# Binding the strands and helices of a DUF922 protease

An exposed β-strand offers backbone hydrogen bonds that almost any side chain can accompany, while neighbouring helices present a patchwork of greasy and charged groups. The chemical problem is to satisfy both with one chain. Here the target is a DUF922 domain-containing Zn-dependent protease from Magnetospirillum aberrantis, and the binder is a 65-residue minibinder. None of these binders has been made or assayed, so every structure and binding effect is a computed prediction.

Target sequence: MTSDRRHAGLTQAKTHFTVRPTLAFAKLSDGTICAKVRDVEAKWEMTMLQVDVAVEYGKGSCPYTEILRHENEHVSIAQRNFREAEQSLKRDLTALAARVRPFAVSRNDMQRAAKEMAERFMAAAEPALEKYRRDTRRANAAIDTPESYRAVSARCKDW

Starting binder: MAKESEVDGYRRTTLPTPSAEIRIRFDDDDFSELNPKVSEPLPPIPLSASVSRTEEFPLPLPLER

Predicted complex (target, then binder):
Amino acid sequence: MTSDRRHAGLTQAKTHFTVRPTLAFAKLSDGTICAKVRDVEAKWEMTMLQVDVAVEYGKGSCPYTEILRHENEHVSIAQRNFREAEQSLKRDLTALAARVRPFAVSRNDMQRAAKEMAERFMAAAEPALEKYRRDTRRANAAIDTPESYRAVSARCKDW
Amino acid sequence: MAKESEVDGYRRTTLPTPSAEIRIRFDDDDFSELNPKVSEPLPPIPLSASVSRTEEFPLPLPLER
């Protein structure tokens, strides 16, 4: 709100990722309590995707069309990288789930084991989430250069 | 469905957003990997915890007003 500079257009995207493993427990014949992963639920969602165009550029005008075309490139980048992260998340979470073997746990540590397992699954997801951030930032920067802005501006006689 | 509004001198379009659920489930009651015999199952009260991450990208286009 305190910025002195307005922009002709703006694209904003927000994502949210949650992972929730569930452990099951049993007592073995030697008295040991063991745990295993019963299931893993995860959700990868884009919670906001919005485009702003400054109102001085009327709908149907050349400037409006060209600003919107540029902002739609940002939308496409976000959507593509979201889909790529989804694929990586499915792969990486499935791989960890397959590697987790049943393990011993003390009675006093059952809830702690569930919390630590959730942290392990989040750590397995972090590479995909970091790649999403990096690739999106890089791709967006590649179309937000002075040369790109000049090319957009040159497509219309009046602004 | 896209929705339009005006906010602080901008025409705002809110776009539909994608969502994906990932579900991985194992066979129930198979503890054979640790010990060949389970002597006493505990109550079937599963325990879980959740962890979340949020990311936001404001991407301004600084054209002449």

Each trial alters the template, the best design so far, and is compared with it. Substitutions always belong to the binder, and target residues are marked as such.

## The strand edges and the long loop

Q: In trial 1, what do A20S, V51R and L59D do?

A: Predicted binding is essentially unchanged, so the starting design remains the template. All three strand positions keep their backbone hydrogen bonds. S20 adds a hydrogen bond to target E86, and R51 adds a salt bridge to target E119, but D59 loses leucine's packing against target T11, H74 and N140. Gains and losses may cancel, or each may matter little.

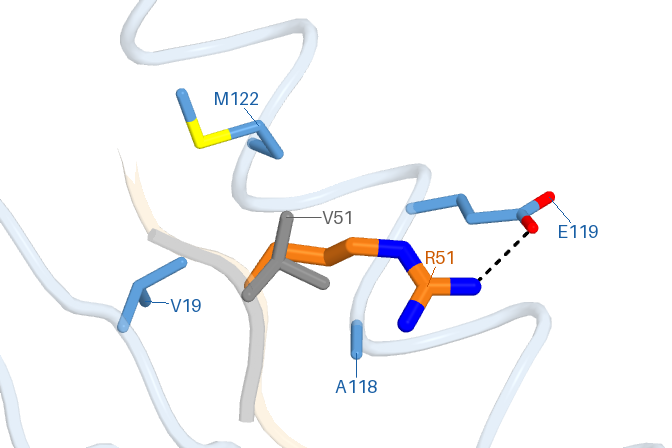
V51R beside target V19, A118, E119 and M122, with the old side chain gray, the new one orange and the target's residues blue. Only one of the repeated predictions is pictured each time, with dashes for its possible hydrogen bonds; the description keeps to bonds found in a majority of the models.

Q: Trial 2 makes F26V and E33P in the long loop. How does it fare?

A: It leaves predicted binding about the same. V26 still touches target V37 but no longer reaches A97. Uncharged P33 gives up the salt bridge to target R101 and the contact with P102, which suggests these interactions are dispensable.

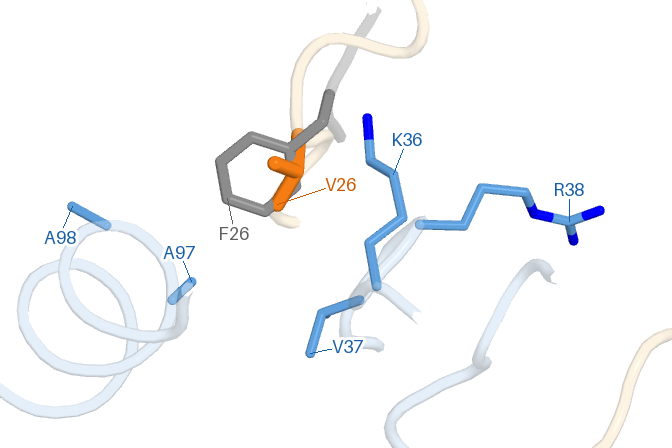
F26V with target K36, V37, R38, A97 and A98.

Q: What follows from T13V and E55W in trial 3?

A: Predicted binding barely moves. V13 pairs with the backbone of target V51 just as threonine does. Tryptophan extends position 55's packing from target R133 to Y132 and T136, but covering more of this helix brings no evident net benefit.

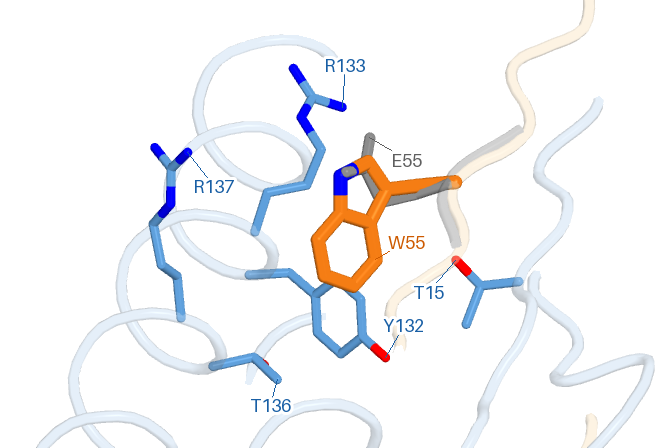
E55W with target T15, Y132, R133, T136 and R137.

Q: How does the binder respond to R11P, A20V and S39G in trial 4?

A: Predicted binding is reduced, and the substitutions are dropped. R11 hydrogen-bonds to the backbone of target V53 and Y57, whereas P11 only rests against target Y64. Proline lacks the amide hydrogen used in strand pairing, making it a plausible culprit, and nearby binder G9 also loses its hydrogen bonds. However, G39 gives up serine's contacts with target K27, L28 and S29, so blame is uncertain. V20 keeps alanine's contacts.

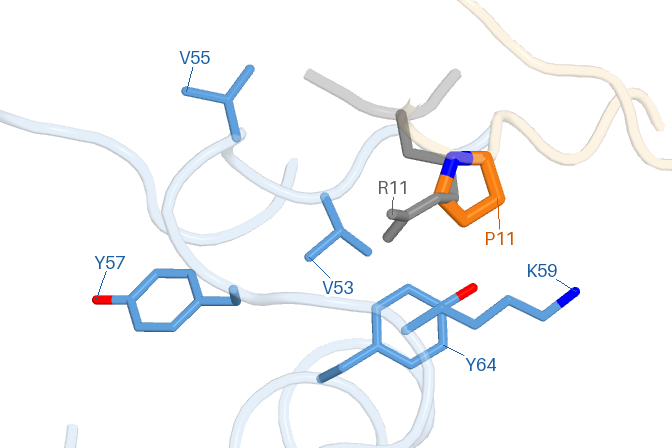
R11P with target V53, V55, Y57, K59 and Y64.

## The terminal strands and their neighbours

Q: Trial 5 combines P43L, P58V and L59T. What is the result?

A: Predicted binding is improved, and this design becomes the template. P58 only grazes the target, while V58 settles against target L10 and Q12. T59 still packs against target H74 and N140 and adds a hydrogen bond to the backbone of target T11. Valine and threonine are β-branched and favor strands, so they may steady this segment. Position 43 has no lasting contact before or after, and no single substitution can be credited.

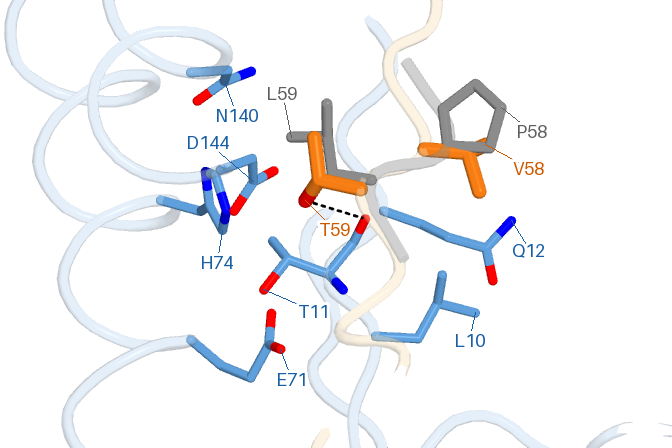
L59T and P58V with target L10, T11, Q12, H74 and N140.

Q: What happens in trial 6, with E4Q, G9E and A20V?

A: Predicted binding holds roughly level. Q4 turns a salt bridge with target K59 into a hydrogen bond. E9 loses a backbone bond to target R6 but stays paired with V55. V20 again preserves its contacts with target W44 and E86, making it an unlikely cause of the loss in trial 4.

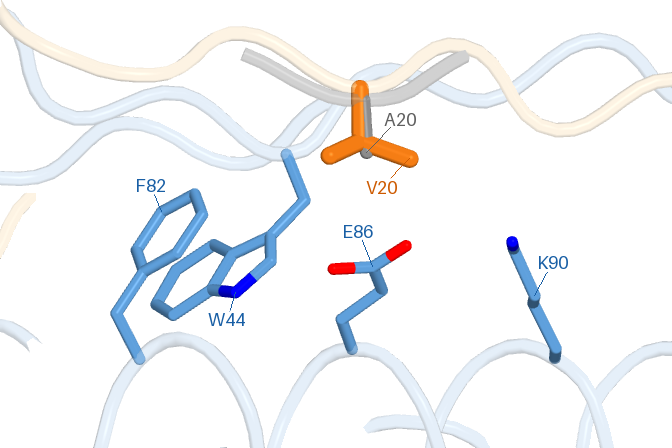
A20V with target W44, F82, E86 and K90.

Q: Where do Y10R, L47I and L61V take the design in trial 7?

A: They reduce predicted binding and are discarded. Y10 lies across target R6, H7, D52, V53 and A54, while R10 holds only D52, now with a salt bridge. I47 keeps its packing on target F25 and M110 and adds Q111. The shorter V61 no longer reaches target I67. Lost packing at 10 or 61 could be responsible, but this trial cannot separate them.

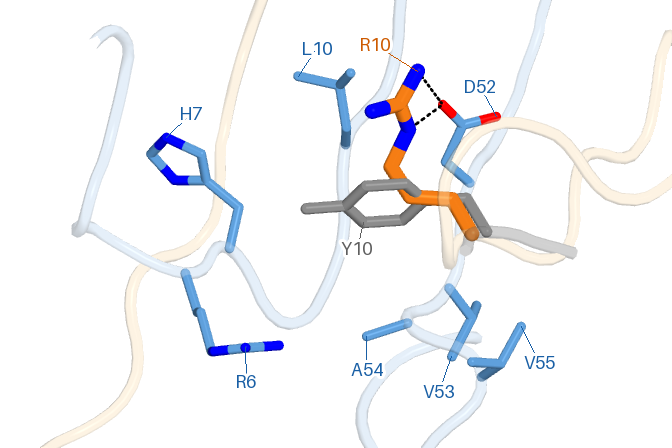
Y10R with target R6, H7, D52, V53 and A54.

Q: What is the effect of P44L and L61F in trial 8?

A: Together they improve predicted binding, and both enter the template. P44 has no stable contact, but L44 pairs with the backbone of target F25 and packs against F25 and I33, plausibly helped by the amide hydrogen that proline lacks. F61 retains its pairing with target A8 and G9 and its packing on H70 and Y149, trading I67 for V152. A flat ring may suit these partly aromatic surroundings, though either substitution could supply the gain.

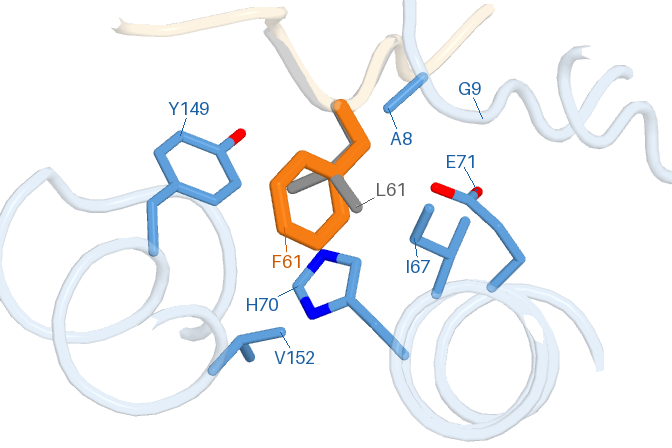
L61F with target A8, G9, I67, H70, Y149 and V152.

## Side chains along the loop and flanking strands

Q: Trial 9 brings F31M, N35S and S48A. Does predicted binding shift?

A: It is effectively unchanged. F31 spreads over target A24, F25, A26, C34 and K36, whereas M31 touches only K36, so the ring appears less important than its footprint implies. Position 35 remains without a lasting contact, and A48 packs on target R20 and T22 as serine does.

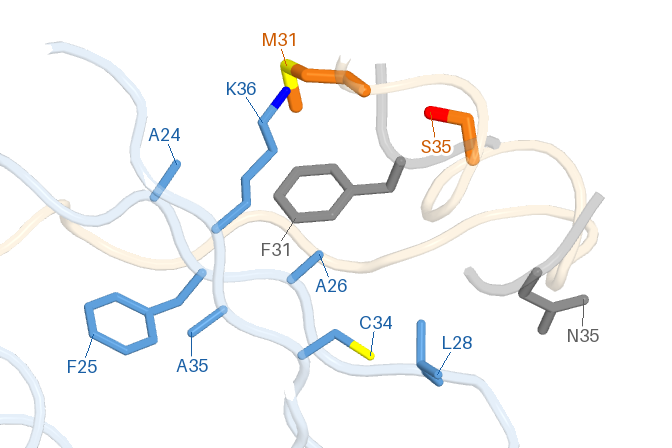
F31M and N35S with target A24, F25, A26, L28, C34 and K36.

Q: What comes of E6I and A49S in trial 10?

A: There is no appreciable change in predicted binding. Isoleucine rests on target V55 as glutamate does, so charge seems unimportant there. S49 loosens alanine's contact with target K115, while neighbouring binder S50 gains a hydrogen bond to target R20.

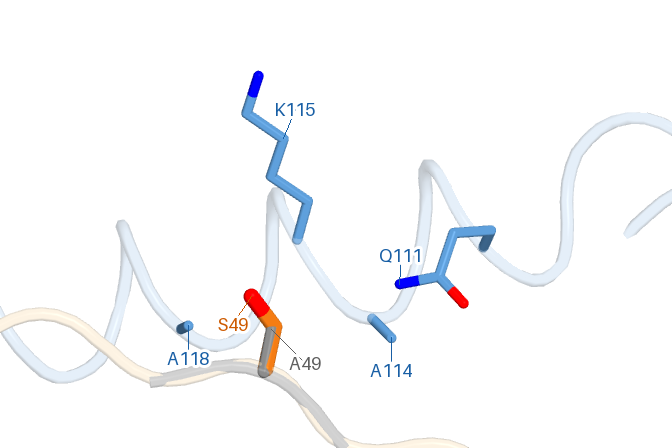
A49S with target Q111, A114, K115 and A118.

Q: How do L34I and F61Y compare with the template in trial 11?

A: Predicted binding is about equal. I34 keeps the contacts with target C34 and P102, and Y61 keeps all of phenylalanine's. The added hydroxyl finds no new partner, consistent with the ring doing the packing.

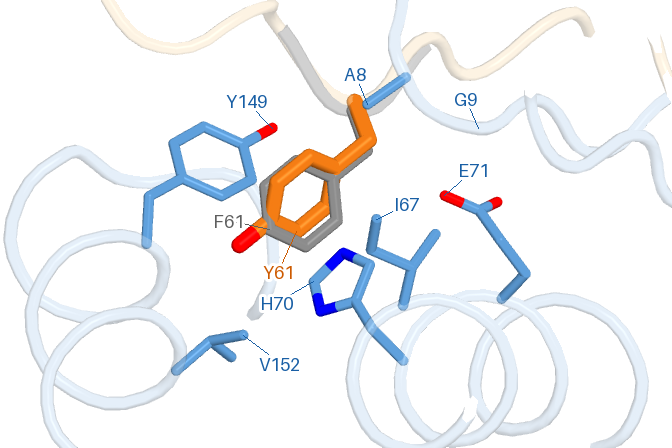
F61Y with target A8, G9, H70, Y149 and V152.

Q: In trial 12, what do Y10R and T14V do?

A: Predicted binding is largely unchanged. R10 gives up tyrosine's broad packing but forms salt bridges with target D4 and D52, which may compensate. Position 14 only brushes target L49 and Q50 either way. Arginine is thus tolerated in this template, shifting suspicion for trial 7 toward L61V or L47I without settling it.

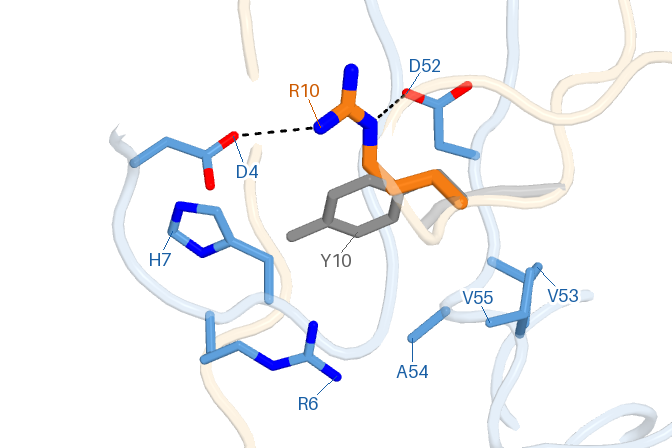
Y10R with target D4, R6, H7, D52, V53 and A54.

## The third strand and the helix beside it

Q: Trial 13 pairs I24V with R25E. What results?

A: Predicted binding stays much the same. The smaller V24 stops packing on target V40 and L93 but retains T94, A97 and the backbone pairing. E25 lies only loosely by target D39, where arginine packs, and the charge reversal has no evident cost.

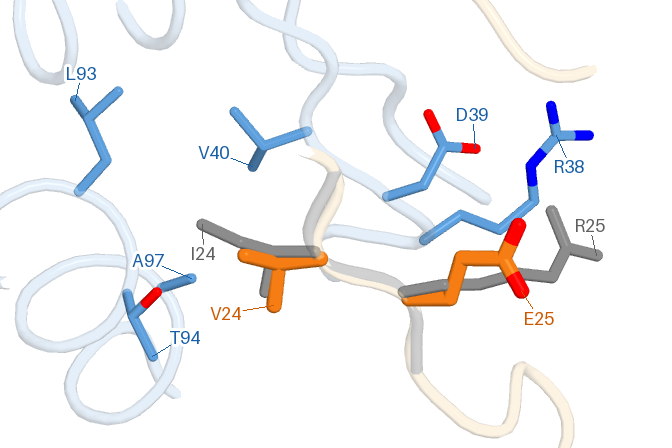
I24V and R25E with target R38, D39, V40, L93, T94 and A97.

Q: What about I22L and R25N in trial 14?

A: These leave predicted binding practically unchanged. L22 stays paired with target A42 and beside K90, exchanging L89 for L93, another leucine on the same helix. N25 hardly meets target D39, again suggesting that position 25 contributes little.

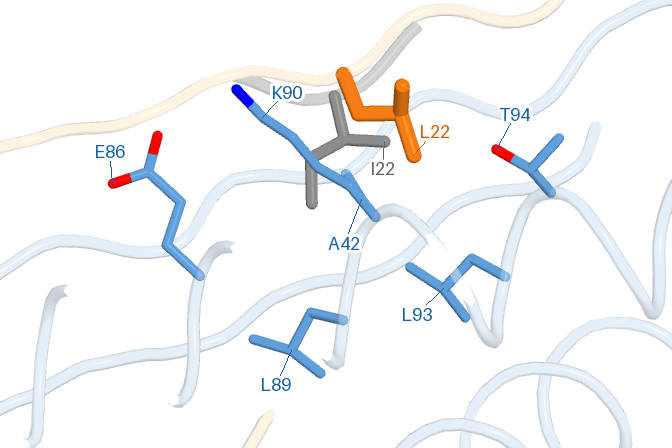
I22L with target A42, L89, K90 and L93.

Q: How do P18K and I24M fare in trial 15?

A: Predicted binding remains near the template's. K18 keeps the backbone bond to target M46 and the contact with F82, swapping packing on M46 for a salt bridge to E86. M24 reproduces isoleucine's contacts with target V40, L93, T94 and A97, so this patch seems to accept several nonpolar shapes.

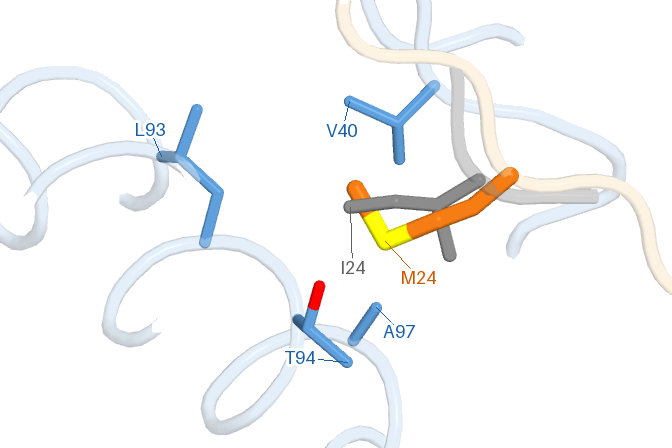
I24M with target V40, L93, T94 and A97.

## The fourth strand and other edge contacts

Q: What do R53N and F61L do in trial 16?

A: Predicted binding is reduced, the binder shifts its pose, and the template is retained. R53 pairs with target F17, packs on M122 and L129 and forms a salt bridge with E126. N53 instead pairs with target T15 and touches R133, suggesting a slipped strand. L61 loses its backbone pairing and moves from target H70, Y149 and V152 to H7 and A8. Leucine holds that pairing in earlier templates, so losing R53 may trigger the slip, although it is not tested alone.

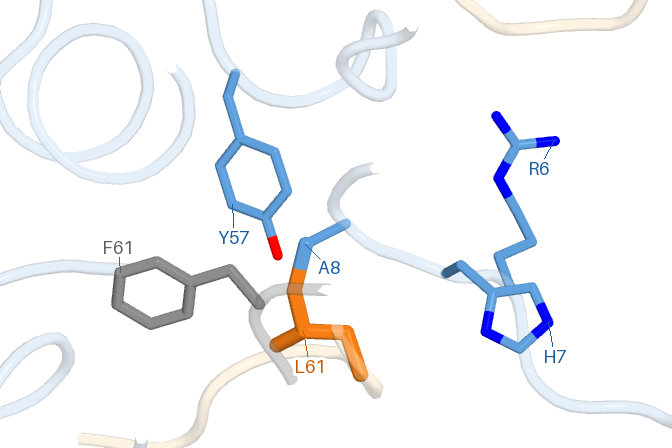
F61L with target R6, H7, A8 and Y57, the old binder laid onto the new pose.

Q: Trial 17 makes Y10F and L44I. What follows?

A: Predicted binding shows no real change. F10 loses the hydrogen bond to the backbone of target H7 but keeps most of the ring's packing, so the hydroxyl appears optional. I44 preserves leucine's contacts with target F25 and I33.

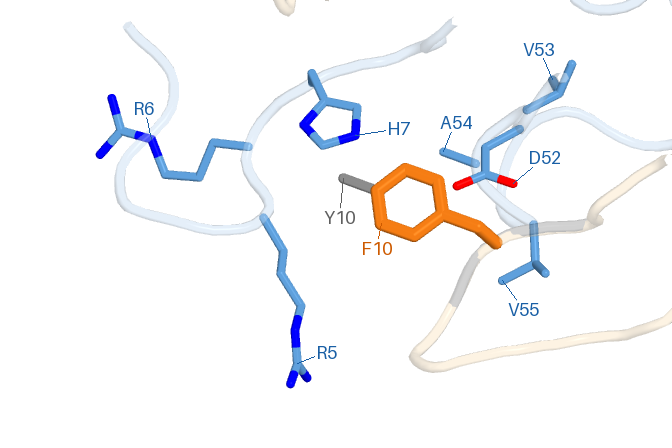
Y10F with target R5, R6, H7, D52, V53 and A54.

## What this target wants from a binder

The best design comes from trial 8 and carries P43L, P44L, P58V, L59T and L61F. Its predicted binding is greatly improved over the start, and its interface is modelled with confidence.

Final binder: MAKESEVDGYRRTTLPTPSAEIRIRFDDDDFSELNPKVSEPLLLIPLSASVSRTEEFVTPFPLER

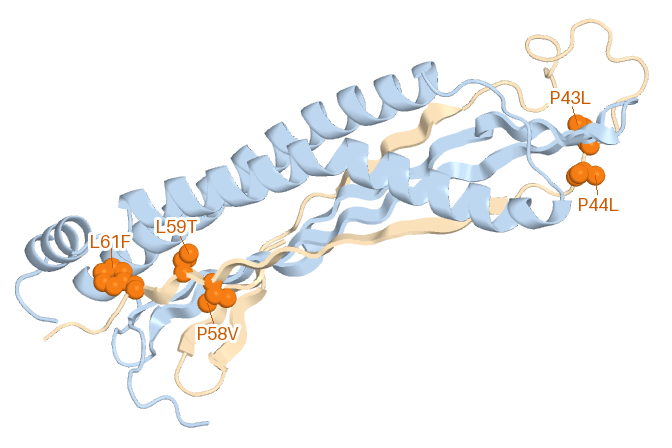
The whole final complex, with the target pale blue, the binder pale orange and side chains that differ from the start as orange spheres.

The predictions favor an extended binder that pairs with the target's strands, through binder positions 9–15, 18–26 and 42–61, while its side chains lie against the helices. Near the C-terminus they favor strand-forming V58 and T59, with phenylalanine or tyrosine at 61 beside target H70, Y149 and V152. Leucine or isoleucine suits position 44, against target F25 and I33. These preferences rest on combined substitutions.

Binder R53, with its long arm and charge reaching target M122, L129 and E126, seems worth keeping. Positions 22 and 24 accept varied nonpolar side chains, and position 10 takes an aromatic ring or, in the final template, arginine. Extra salt bridges at 18 or 51 bring no evident gain. The predictions caution against proline where backbone pairing is needed, as at 11, and against shrinking 53 or 61. Glycine at 39 and isoleucine at 47 remain in doubt, since each appears only in a design with reduced predicted binding.